Side-chain chemistry of a nanobody against an Arcobacteraceae DUF5659 protein

How do you cover a patch of leucines when it has charged side chains of both signs around it? That is the problem at this largely helical site on a DUF5659 domain-containing protein from Arcobacteraceae. Nonpolar surface favors a snug, greasy partner, while charged groups need either water or a polar partner in its place.

The target sequence, which may be one domain of the protein, is: MNNKTTHLINILTQLLDGKKLSSIDIRASNSNQYFCTIKNNGIELIEVIKPNLTNRGYHLERRLNLSDDNLKKAKQYLDKLKGIV

The starting binder, a 125-residue nanobody (VHH), is: QVQLVESGGGSVQAGGSLRLSCAASGYTSSIRITGWFRQAPGKEREGVAALNILIGKPYYADSVKGRFTVSLDNAKNTVYLQMNSLKPEDTALYYCAAVTNIYGARLYAGNYAYWGQGTQVTVSA

Co-folded model of the target and the binder:
């Protein structure tokens, strides 16, 4: 299992646990790429612009759209990444 | 829309074990989080255990960690609470609960939309 797949599993698990995440919460190079990969797999994220605590710049906070179809897609993708299906 | 029925309660000596069952019916595919709550006479209802069924993650009150285990049988639409090393202070009416979203504190009763009628657990010294 490569680094990208490990990060995707971690992110999806936290999102399916109802957590809000940003690139700041993920300690990996190009962490925004993982959110892009999730969206490219048909999973809808709600993204909210938040100011940084330093009063300089902004970051995106992401959570899952909570529709039944989206939660099903997110779970199916997580299972695929884990090799369950 | 979702109905929950608890079973498996009863009387047991301290140190014993019981397994509670919560059978779900209706729109069960919409359930995301299940929970177990208990209420002793004269006390407030408190969260005991919960399970996020999407990711298989359990949650426990500190007072039951290491003694209680929550699990799911998908084929039977049934959630279990295995209670080991029971103490007299575990005596209560136990409730099964469910909710169709993934938000909120797992052991907070206010986050749950569907409730069973309860099953009595009595632990004698």
């Amino acid at each position: 299992m490569n680094n990208k797949t490990t990060h995707l599993i971690n992110i999806l698990t936290q999102l399916l646990d109802g957590k809000k995440l940003s690139s700041i919460d993920i300690r990996a190079s190009n962490s925004n790429q993982y959110f892009c990969t999730i969206k490219n797999n048909g999973i809808e994220l709600i993204e909210v612009i938040k100011p940084n605590l330093t009063n300089r710049g902004y970051h995106l906070e992401r959570r899952l759209n909570l529709s039944d179809d989206n939660l099903k897609k997110a779970k199916q993708y997580l299972d695929k990444l884990k090799g369950i299906v | 829309q979702v109905q929950l029925v608890e079973s498996g309660g009863g009387s047991v000596q301290a140190g014993g074990s019981l397994r509670l069952s919560c059978a779900a019916s209706g729109y069960t595919s919409s359930i995301r989080i299940t929970g177990w709550f208990r209420q002793a006479p004269g006390k407030e209802r408190e969260g005991v255990a919960a399970l996020n069924i999407l990711i298989g993650k359990p949650y426990y009150a500190d007072s039951v960690k290491g003694r209680f285990t929550v699990s799911l049988d998908n084929a039977k639409n049934t959630v279990y609470l295995q209670m080991n090393s029971l103490k007299p202070e575990d005596t209560a009416l136990y409730y099964c609960a469910a909710v169709t979203n993934i938000y909120g504190a797992r052991l907070y009763a206010g986050n749950y939309a569907y409730w069973g009628q309860g099953t009595q657990v009595t632990v004698s010294a």

Every structure and every effect on binding here comes from a computer model, and none has been measured. Residues are numbered sequentially along each chain, without an antibody scheme. All substitutions are in the binder, and each variant is compared with the parent sequence, meaning the best design up to that point.

1. With R32I in CDR1, predicted affinity decreases. The binder's Arg32 forms a salt bridge with the target's Asp68 and lies against its Leu71. Isoleucine might seem a natural partner for a leucine, but it only grazes Leu71 and has nothing to offer the carboxylate. The position probably needs both reach and a polar tip, so Arg32 stays.

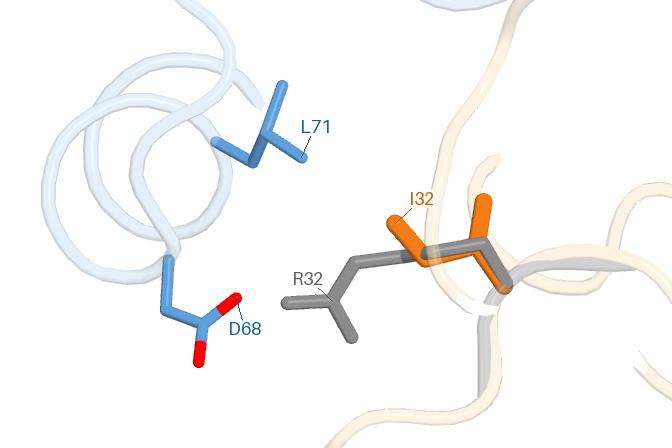
R32I beside the target's Asp68 and Leu71, with the old side chain in gray, the new one in orange and target residues in blue. The close-ups each come from a single predicted structure, whose polar contacts are dashed; some don't hold up in repeat predictions, and the text doesn't count them.

2. I55T/R106K brings a large fall in predicted affinity. In the parent sequence, Ile55 of CDR2 rests against the target's Thr13, Leu16 and Asp17, while Arg106 of CDR3 holds Asp17 by a salt bridge and a hydrogen bond to its backbone. The variant cannot be placed reliably on the target. Threonine offers less nonpolar surface, and lysine keeps the charge without arginine's broad array of hydrogen-bond donors, so either could be responsible.

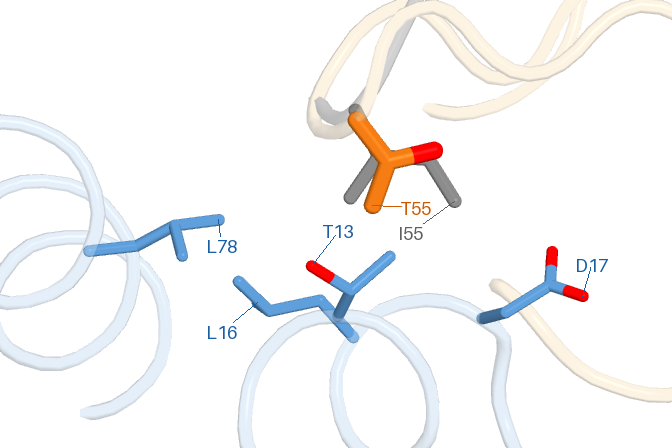
I55T with the target's Thr13, Leu16, Asp17 and Leu78.

3. For Y103E/Y108N, both in CDR3, predicted affinity rises sharply. Tyr103 simply leans on the target's Leu66. Glu103 keeps that contact and adds a salt bridge to Arg63, on a target strand. Position 108 has no lasting contact as either tyrosine or asparagine. The new charge pair is the likeliest explanation, although neither substitution is tested alone. Both go into the parent sequence.

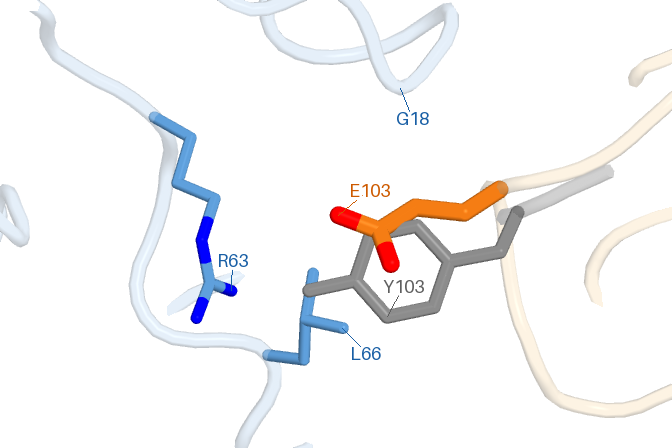
Y103E with the target's Gly18, Arg63 and Leu66.

4. Predicted affinity drops steeply with I55Q/R106N, and the model finds no dependable binding arrangement. Glutamine brings a polar amide to the spot where Ile55 covers the target's Leu16. Asparagine is neutral and much shorter than Arg106, so it cannot reproduce the salt bridge to Asp17. Both changes plausibly hurt, and neither is kept.

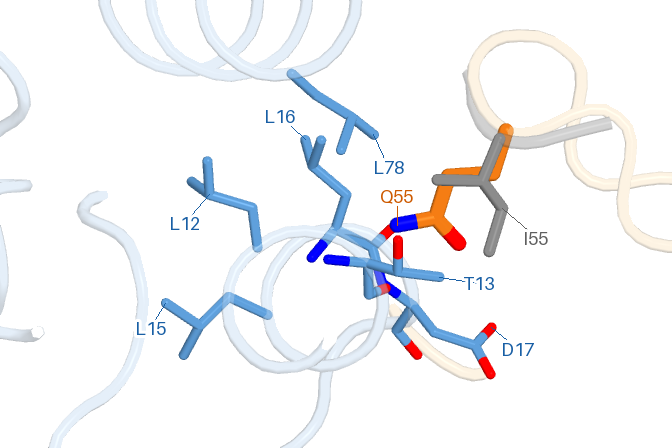
I55Q, laid onto the earlier design's pose, with the target's Leu12, Thr13, Leu15, Leu16, Asp17 and Leu78.

5. The pair I55S/N101V lowers predicted affinity by a large margin. Ser55 still touches the target's Thr13, Leu16 and Asp17, and the binder's Leu54 now meets Leu16 as well. In CDR3, however, Val101 loses the faint contact that Asn101 has with the target's Leu66, Ile102 loses its contact with Leu71, and the salt bridge from Glu103 to Arg63 disappears. Touching the same neighbors evidently need not preserve the rest of the interface. The parent sequence stands.

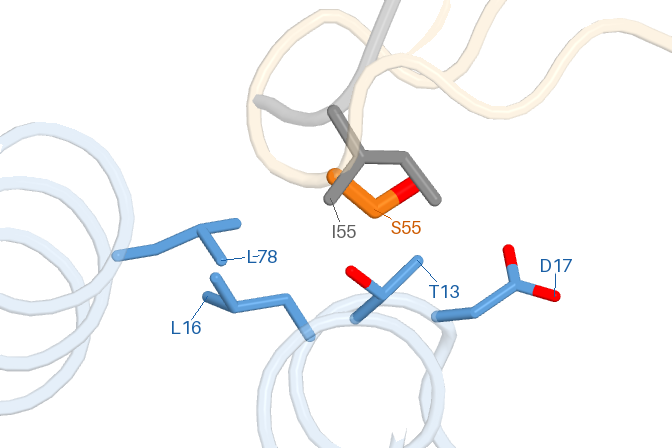
I55S with the target's Thr13, Leu16, Asp17 and Leu78.

6. I55V/R106Q gives a large decrease in predicted affinity. Valine, one carbon smaller than isoleucine, keeps the target's Thr13 and Leu16 but no longer reaches Asp17. Gln106 only brushes Asp17, without the salt bridge or backbone hydrogen bond that arginine makes. The binder's Ile102 also slips off Leu71. A looser hold on Asp17 from both loops is a reasonable explanation, and the variant is set aside.

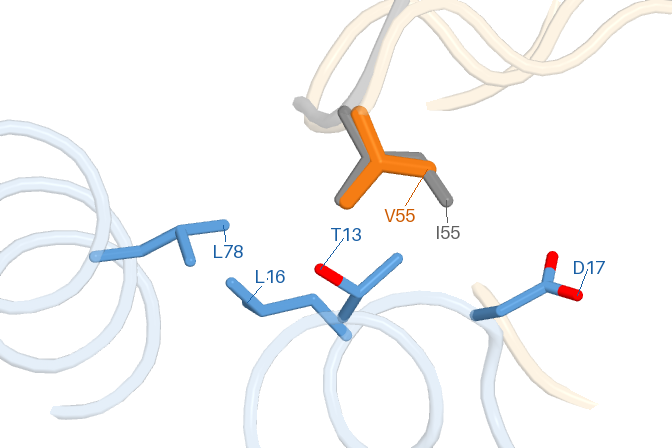
I55V with the target's Thr13, Leu16, Asp17 and Leu78.

7. On making L54G in CDR2, predicted affinity falls heavily, and no trustworthy complex emerges. The binder's Leu54 hydrogen-bonds to the target's Lys75 through its backbone, which glycine could do in principle, so that contact does not explain the loss. The leucine may help shape the loop or shield nearby surface, and glycine would also make the loop more flexible. Leu54 is retained.

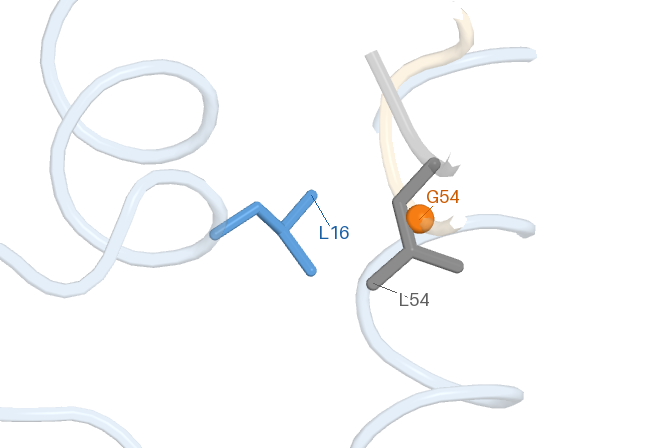
L54G with the target's Leu16.

8. N52Y/L54V, both in CDR2, sends predicted affinity far down. The binder's Asn52 uses its compact amide to hydrogen-bond with the target's Asp17 and the backbone of Leu16. A tyrosine ring is unlikely to fit that geometry, while valine branches close to the backbone and could disturb the Lys75 hydrogen bond at position 54. These remain inferences because the variant has no well-defined position on the target. Neither change carries forward.

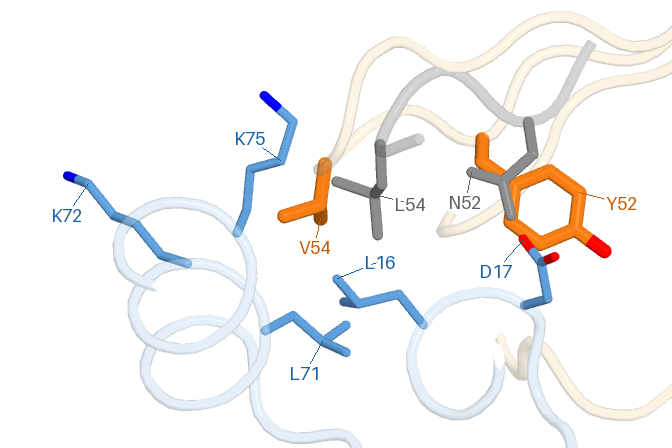
N52Y and L54V with the target's Leu16, Asp17, Leu71, Lys72 and Lys75.

9. With I55T/N111S, predicted affinity decreases greatly. Thr55 stays against the target's Thr13 and Leu16 but loses Asp17, and the binder's Ile102 loses Leu71. Position 111 in CDR3 has no regular contact before or after. Since Arg106 is intact here, this points more directly to a need for isoleucine's size and nonpolar shape, though an indirect effect of Ser111 remains possible. The parent sequence is unchanged.

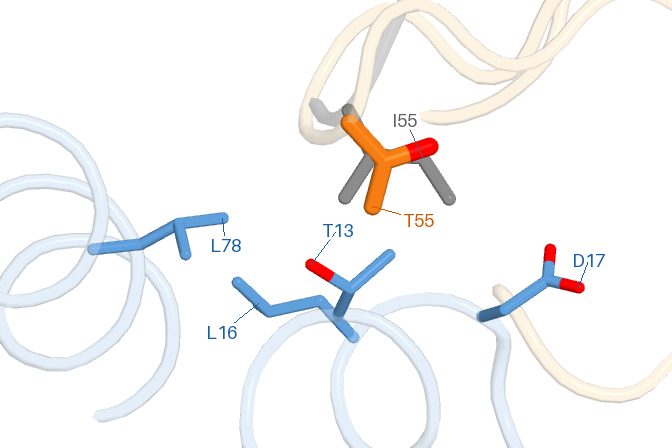
I55T with the target's Thr13, Leu16, Asp17 and Leu78.

10. R32Y increases predicted affinity. The salt bridge from the binder's Arg32 to the target's Asp68 becomes a hydrogen bond from tyrosine, which also lies against Leu71. Elsewhere, the binder's Ser30 gains a hydrogen bond to Asp68, and Leu54 settles against Lys75. Together with R32I, this suggests that a long side chain with a polar tip suits the position, and that a positive charge is unnecessary. Tyr32 joins the parent sequence.

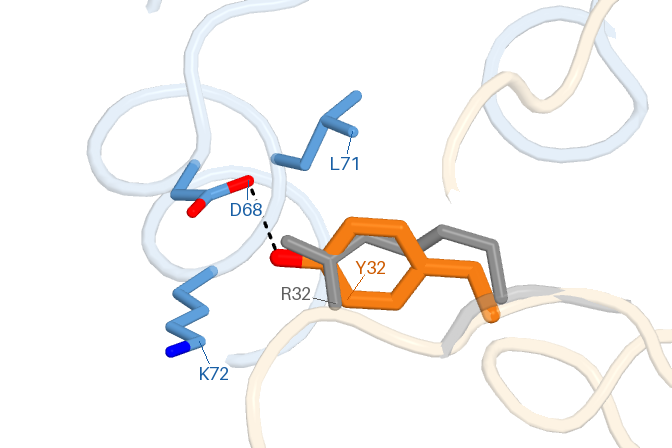
R32Y with the target's Asp68, Leu71 and Lys72.

11. Predicted affinity rises with T100S/N108D in CDR3. Neither position makes a persistent contact with the target, before or after, so the contacts do not explain the gain. A change in loop conformation or overall charge is possible, but that is conjecture, and the credit cannot be divided. Both substitutions are carried forward.

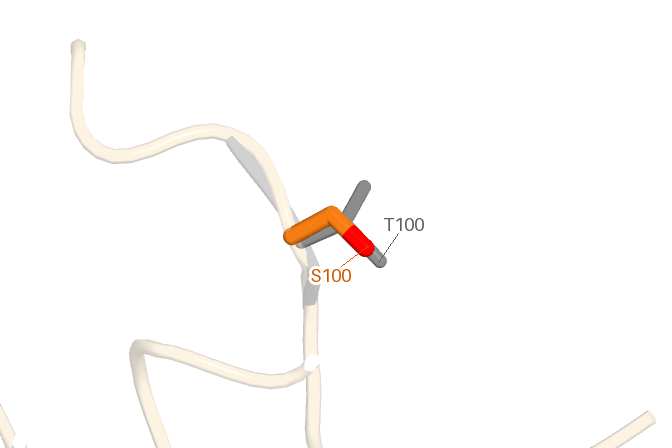
T100S, with no target residue close enough to be drawn.

12. L54A/I102K produces a steep fall in predicted affinity and leaves the placement of the binder uncertain. In the parent sequence, Ile102 sits among the target's Leu16, Gly18, Leu66 and Leu71, a nonpolar setting where lysine's charge would be costly to bury. Alanine also removes most of the Leu54 side chain, which now rests on the target's Lys75. Either could account for the result, and both are discarded.

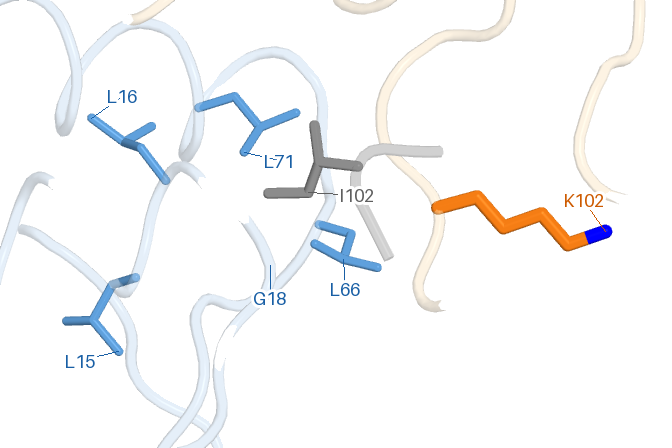
I102K with the target's Leu15, Leu16, Gly18, Leu66 and Leu71.

13. For S29D/I102V, predicted affinity is much lower. Ser29 in CDR1 makes a backbone hydrogen bond to the target's Lys72. Aspartate might be expected to pair with that lysine, yet it makes no stable contact. Val102 only skims the target's Leu16, Asp17, Gly18, Leu66 and Leu71, and the binder's Glu103 loses a contact with Gly18. Valine looks too small for the space, although the CDR1 change may share the blame. The parent sequence stays.

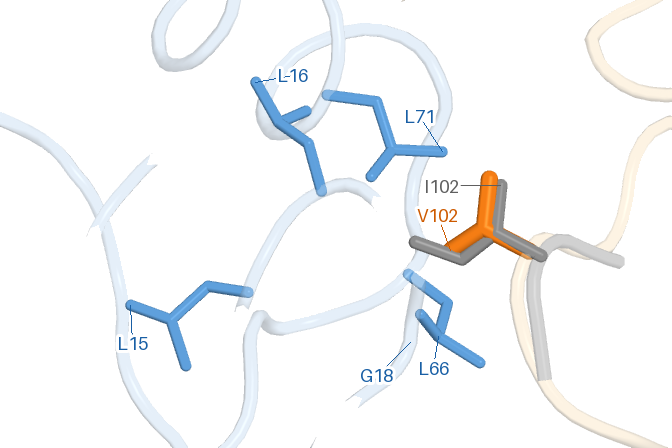
I102V with the target's Leu15, Leu16, Gly18, Leu66 and Leu71.

14. With S30G/I102L, predicted affinity falls. Glycine has no hydroxyl, and the hydrogen bond from the binder's Ser30 to the target's Asp68 fades to a marginal touch. Leu102 keeps the target's Leu16, Leu66 and Leu71 but misses Gly18, and the binder's Leu54 comes away from Lys75. The loss is milder than in the valine variant, perhaps because leucine preserves isoleucine's volume, though the accompanying substitutions differ. Neither change is adopted.

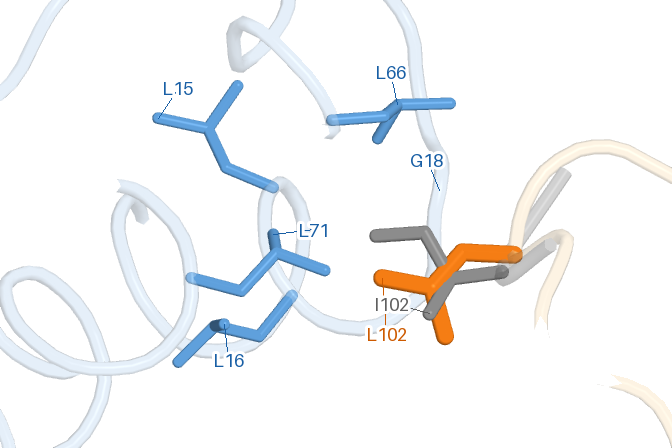
I102L with the target's Leu15, Leu16, Gly18, Leu66 and Leu71.

15. Y32S/I102F cuts predicted affinity sharply. Ser32 loses the hydrogen bond to the target's Asp68 and hardly reaches Leu71, while Phe102 keeps only a glancing contact with Leu66. The binder's Ser30 also loses Asp68, and Glu103 loses Gly18. New contacts from the binder's Lys57 to Asp17, and from Asn101 to Leu66, including a hydrogen bond to its backbone, do not compensate. Serine seems too short and phenylalanine the wrong shape, so the parent sequence is kept.

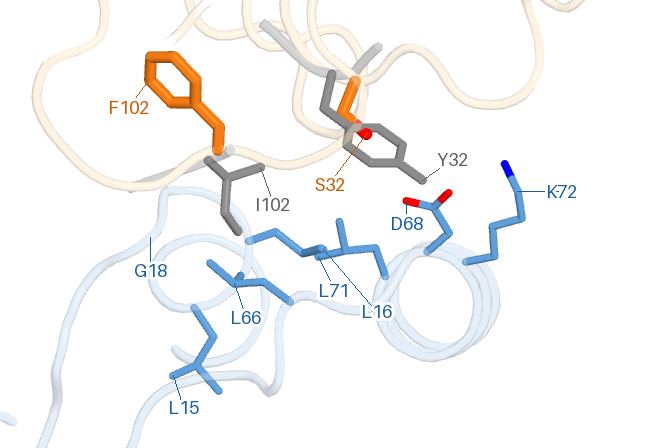
I102F and Y32S with the target's Leu15, Leu16, Gly18, Leu66, Asp68, Leu71 and Lys72.

16. Predicted affinity decreases drastically with L54F/I55F, for which no credible complex is modelled. The binder's Leu54 and Ile55 normally fit against the target's Lys75 and its Thr13, Leu16 and Asp17, respectively. Phenylalanine is also nonpolar, but adjacent rigid rings may be too bulky for this surface. Hydrophobicity alone appears insufficient, and both aliphatic residues remain.

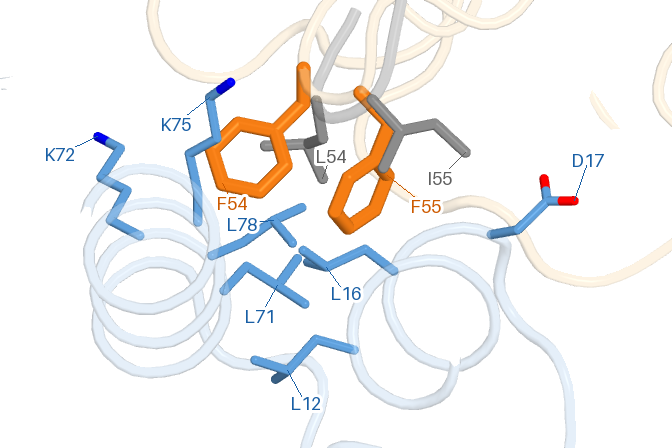
I55F and L54F, laid onto the earlier design's pose, with the target's Leu12, Leu16, Asp17, Leu71, Lys72, Lys75 and Leu78.

17. S29D/I55D causes a large drop in predicted affinity, with no settled binding arrangement. Asp55 would put a negative charge beside the target's Asp17 and against nonpolar Leu16, both unfavorable neighbors. Asp29 replaces the serine whose backbone binds the target's Lys72, a substitution also present in unfavorable variant 13. Their separate effects are unknown, and neither is kept.

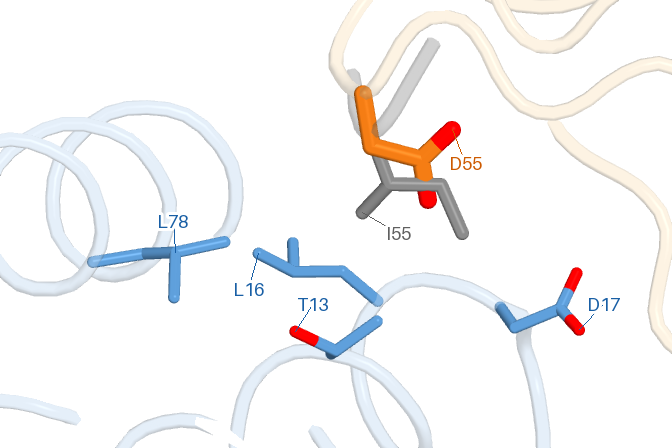
I55D, laid onto the earlier design's pose, with the target's Thr13, Leu16, Asp17 and Leu78.

The best design overall is variant 11, which differs from the start by R32Y/T100S/Y103E/Y108D. Its predicted affinity is far higher than that of the starting binder, and its interface is modelled with confidence.

Its sequence is: QVQLVESGGGSVQAGGSLRLSCAASGYTSSIYITGWFRQAPGKEREGVAALNILIGKPYYADSVKGRFTVSLDNAKNTVYLQMNSLKPEDTALYYCAAVSNIEGARLDAGNYAYWGQGTQVTVSA

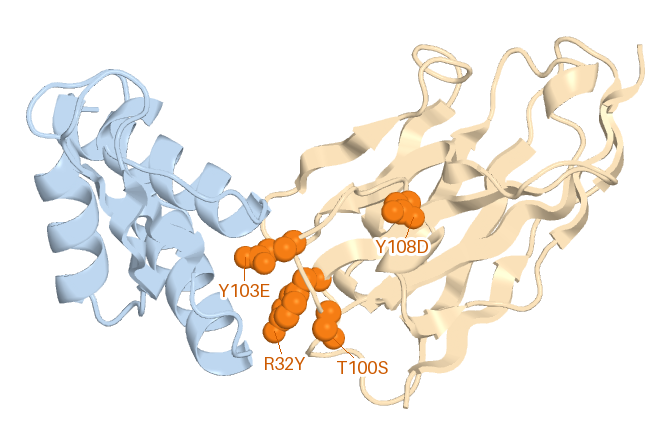
The whole final complex, with the target in pale blue, the binder in pale orange and side chains that differ from the start as orange spheres.

For this target, the predictions favor closely fitted aliphatic side chains at the center of the interface. The binder's Ile55 covers the target's Thr13, Leu16 and Asp17, Ile102 sits among Leu16, Gly18, Leu66 and Leu71, and Leu54 meets Lys75. Every variant that replaces one of these fares worse, although only L54G is tested alone.

Around that center, the predictions favor matched polar partners. The binder's Lys57 and Arg106 form salt bridges with the target's Asp17, Tyr59 hydrogen-bonds to it, and Asn52 binds the backbone of Leu16, though positions 57 and 59 are never varied. On the CDR1 side, Tyr32 covers the target's Leu71 and joins Ser30 in hydrogen-bonding to Asp68, while the backbone of Ser29 engages Lys72. An acidic residue at binder position 103 suits the target's Arg63, and Ser100 and Asp108 are favored as a pair for reasons the contacts do not reveal.

The predictions argue against smaller, polar or aromatic replacements at binder positions 54, 55 and 102, against a side chain at 32 that cannot reach Asp68, and, less directly, against giving up Arg106 or adding negative charge next to the target's Asp17.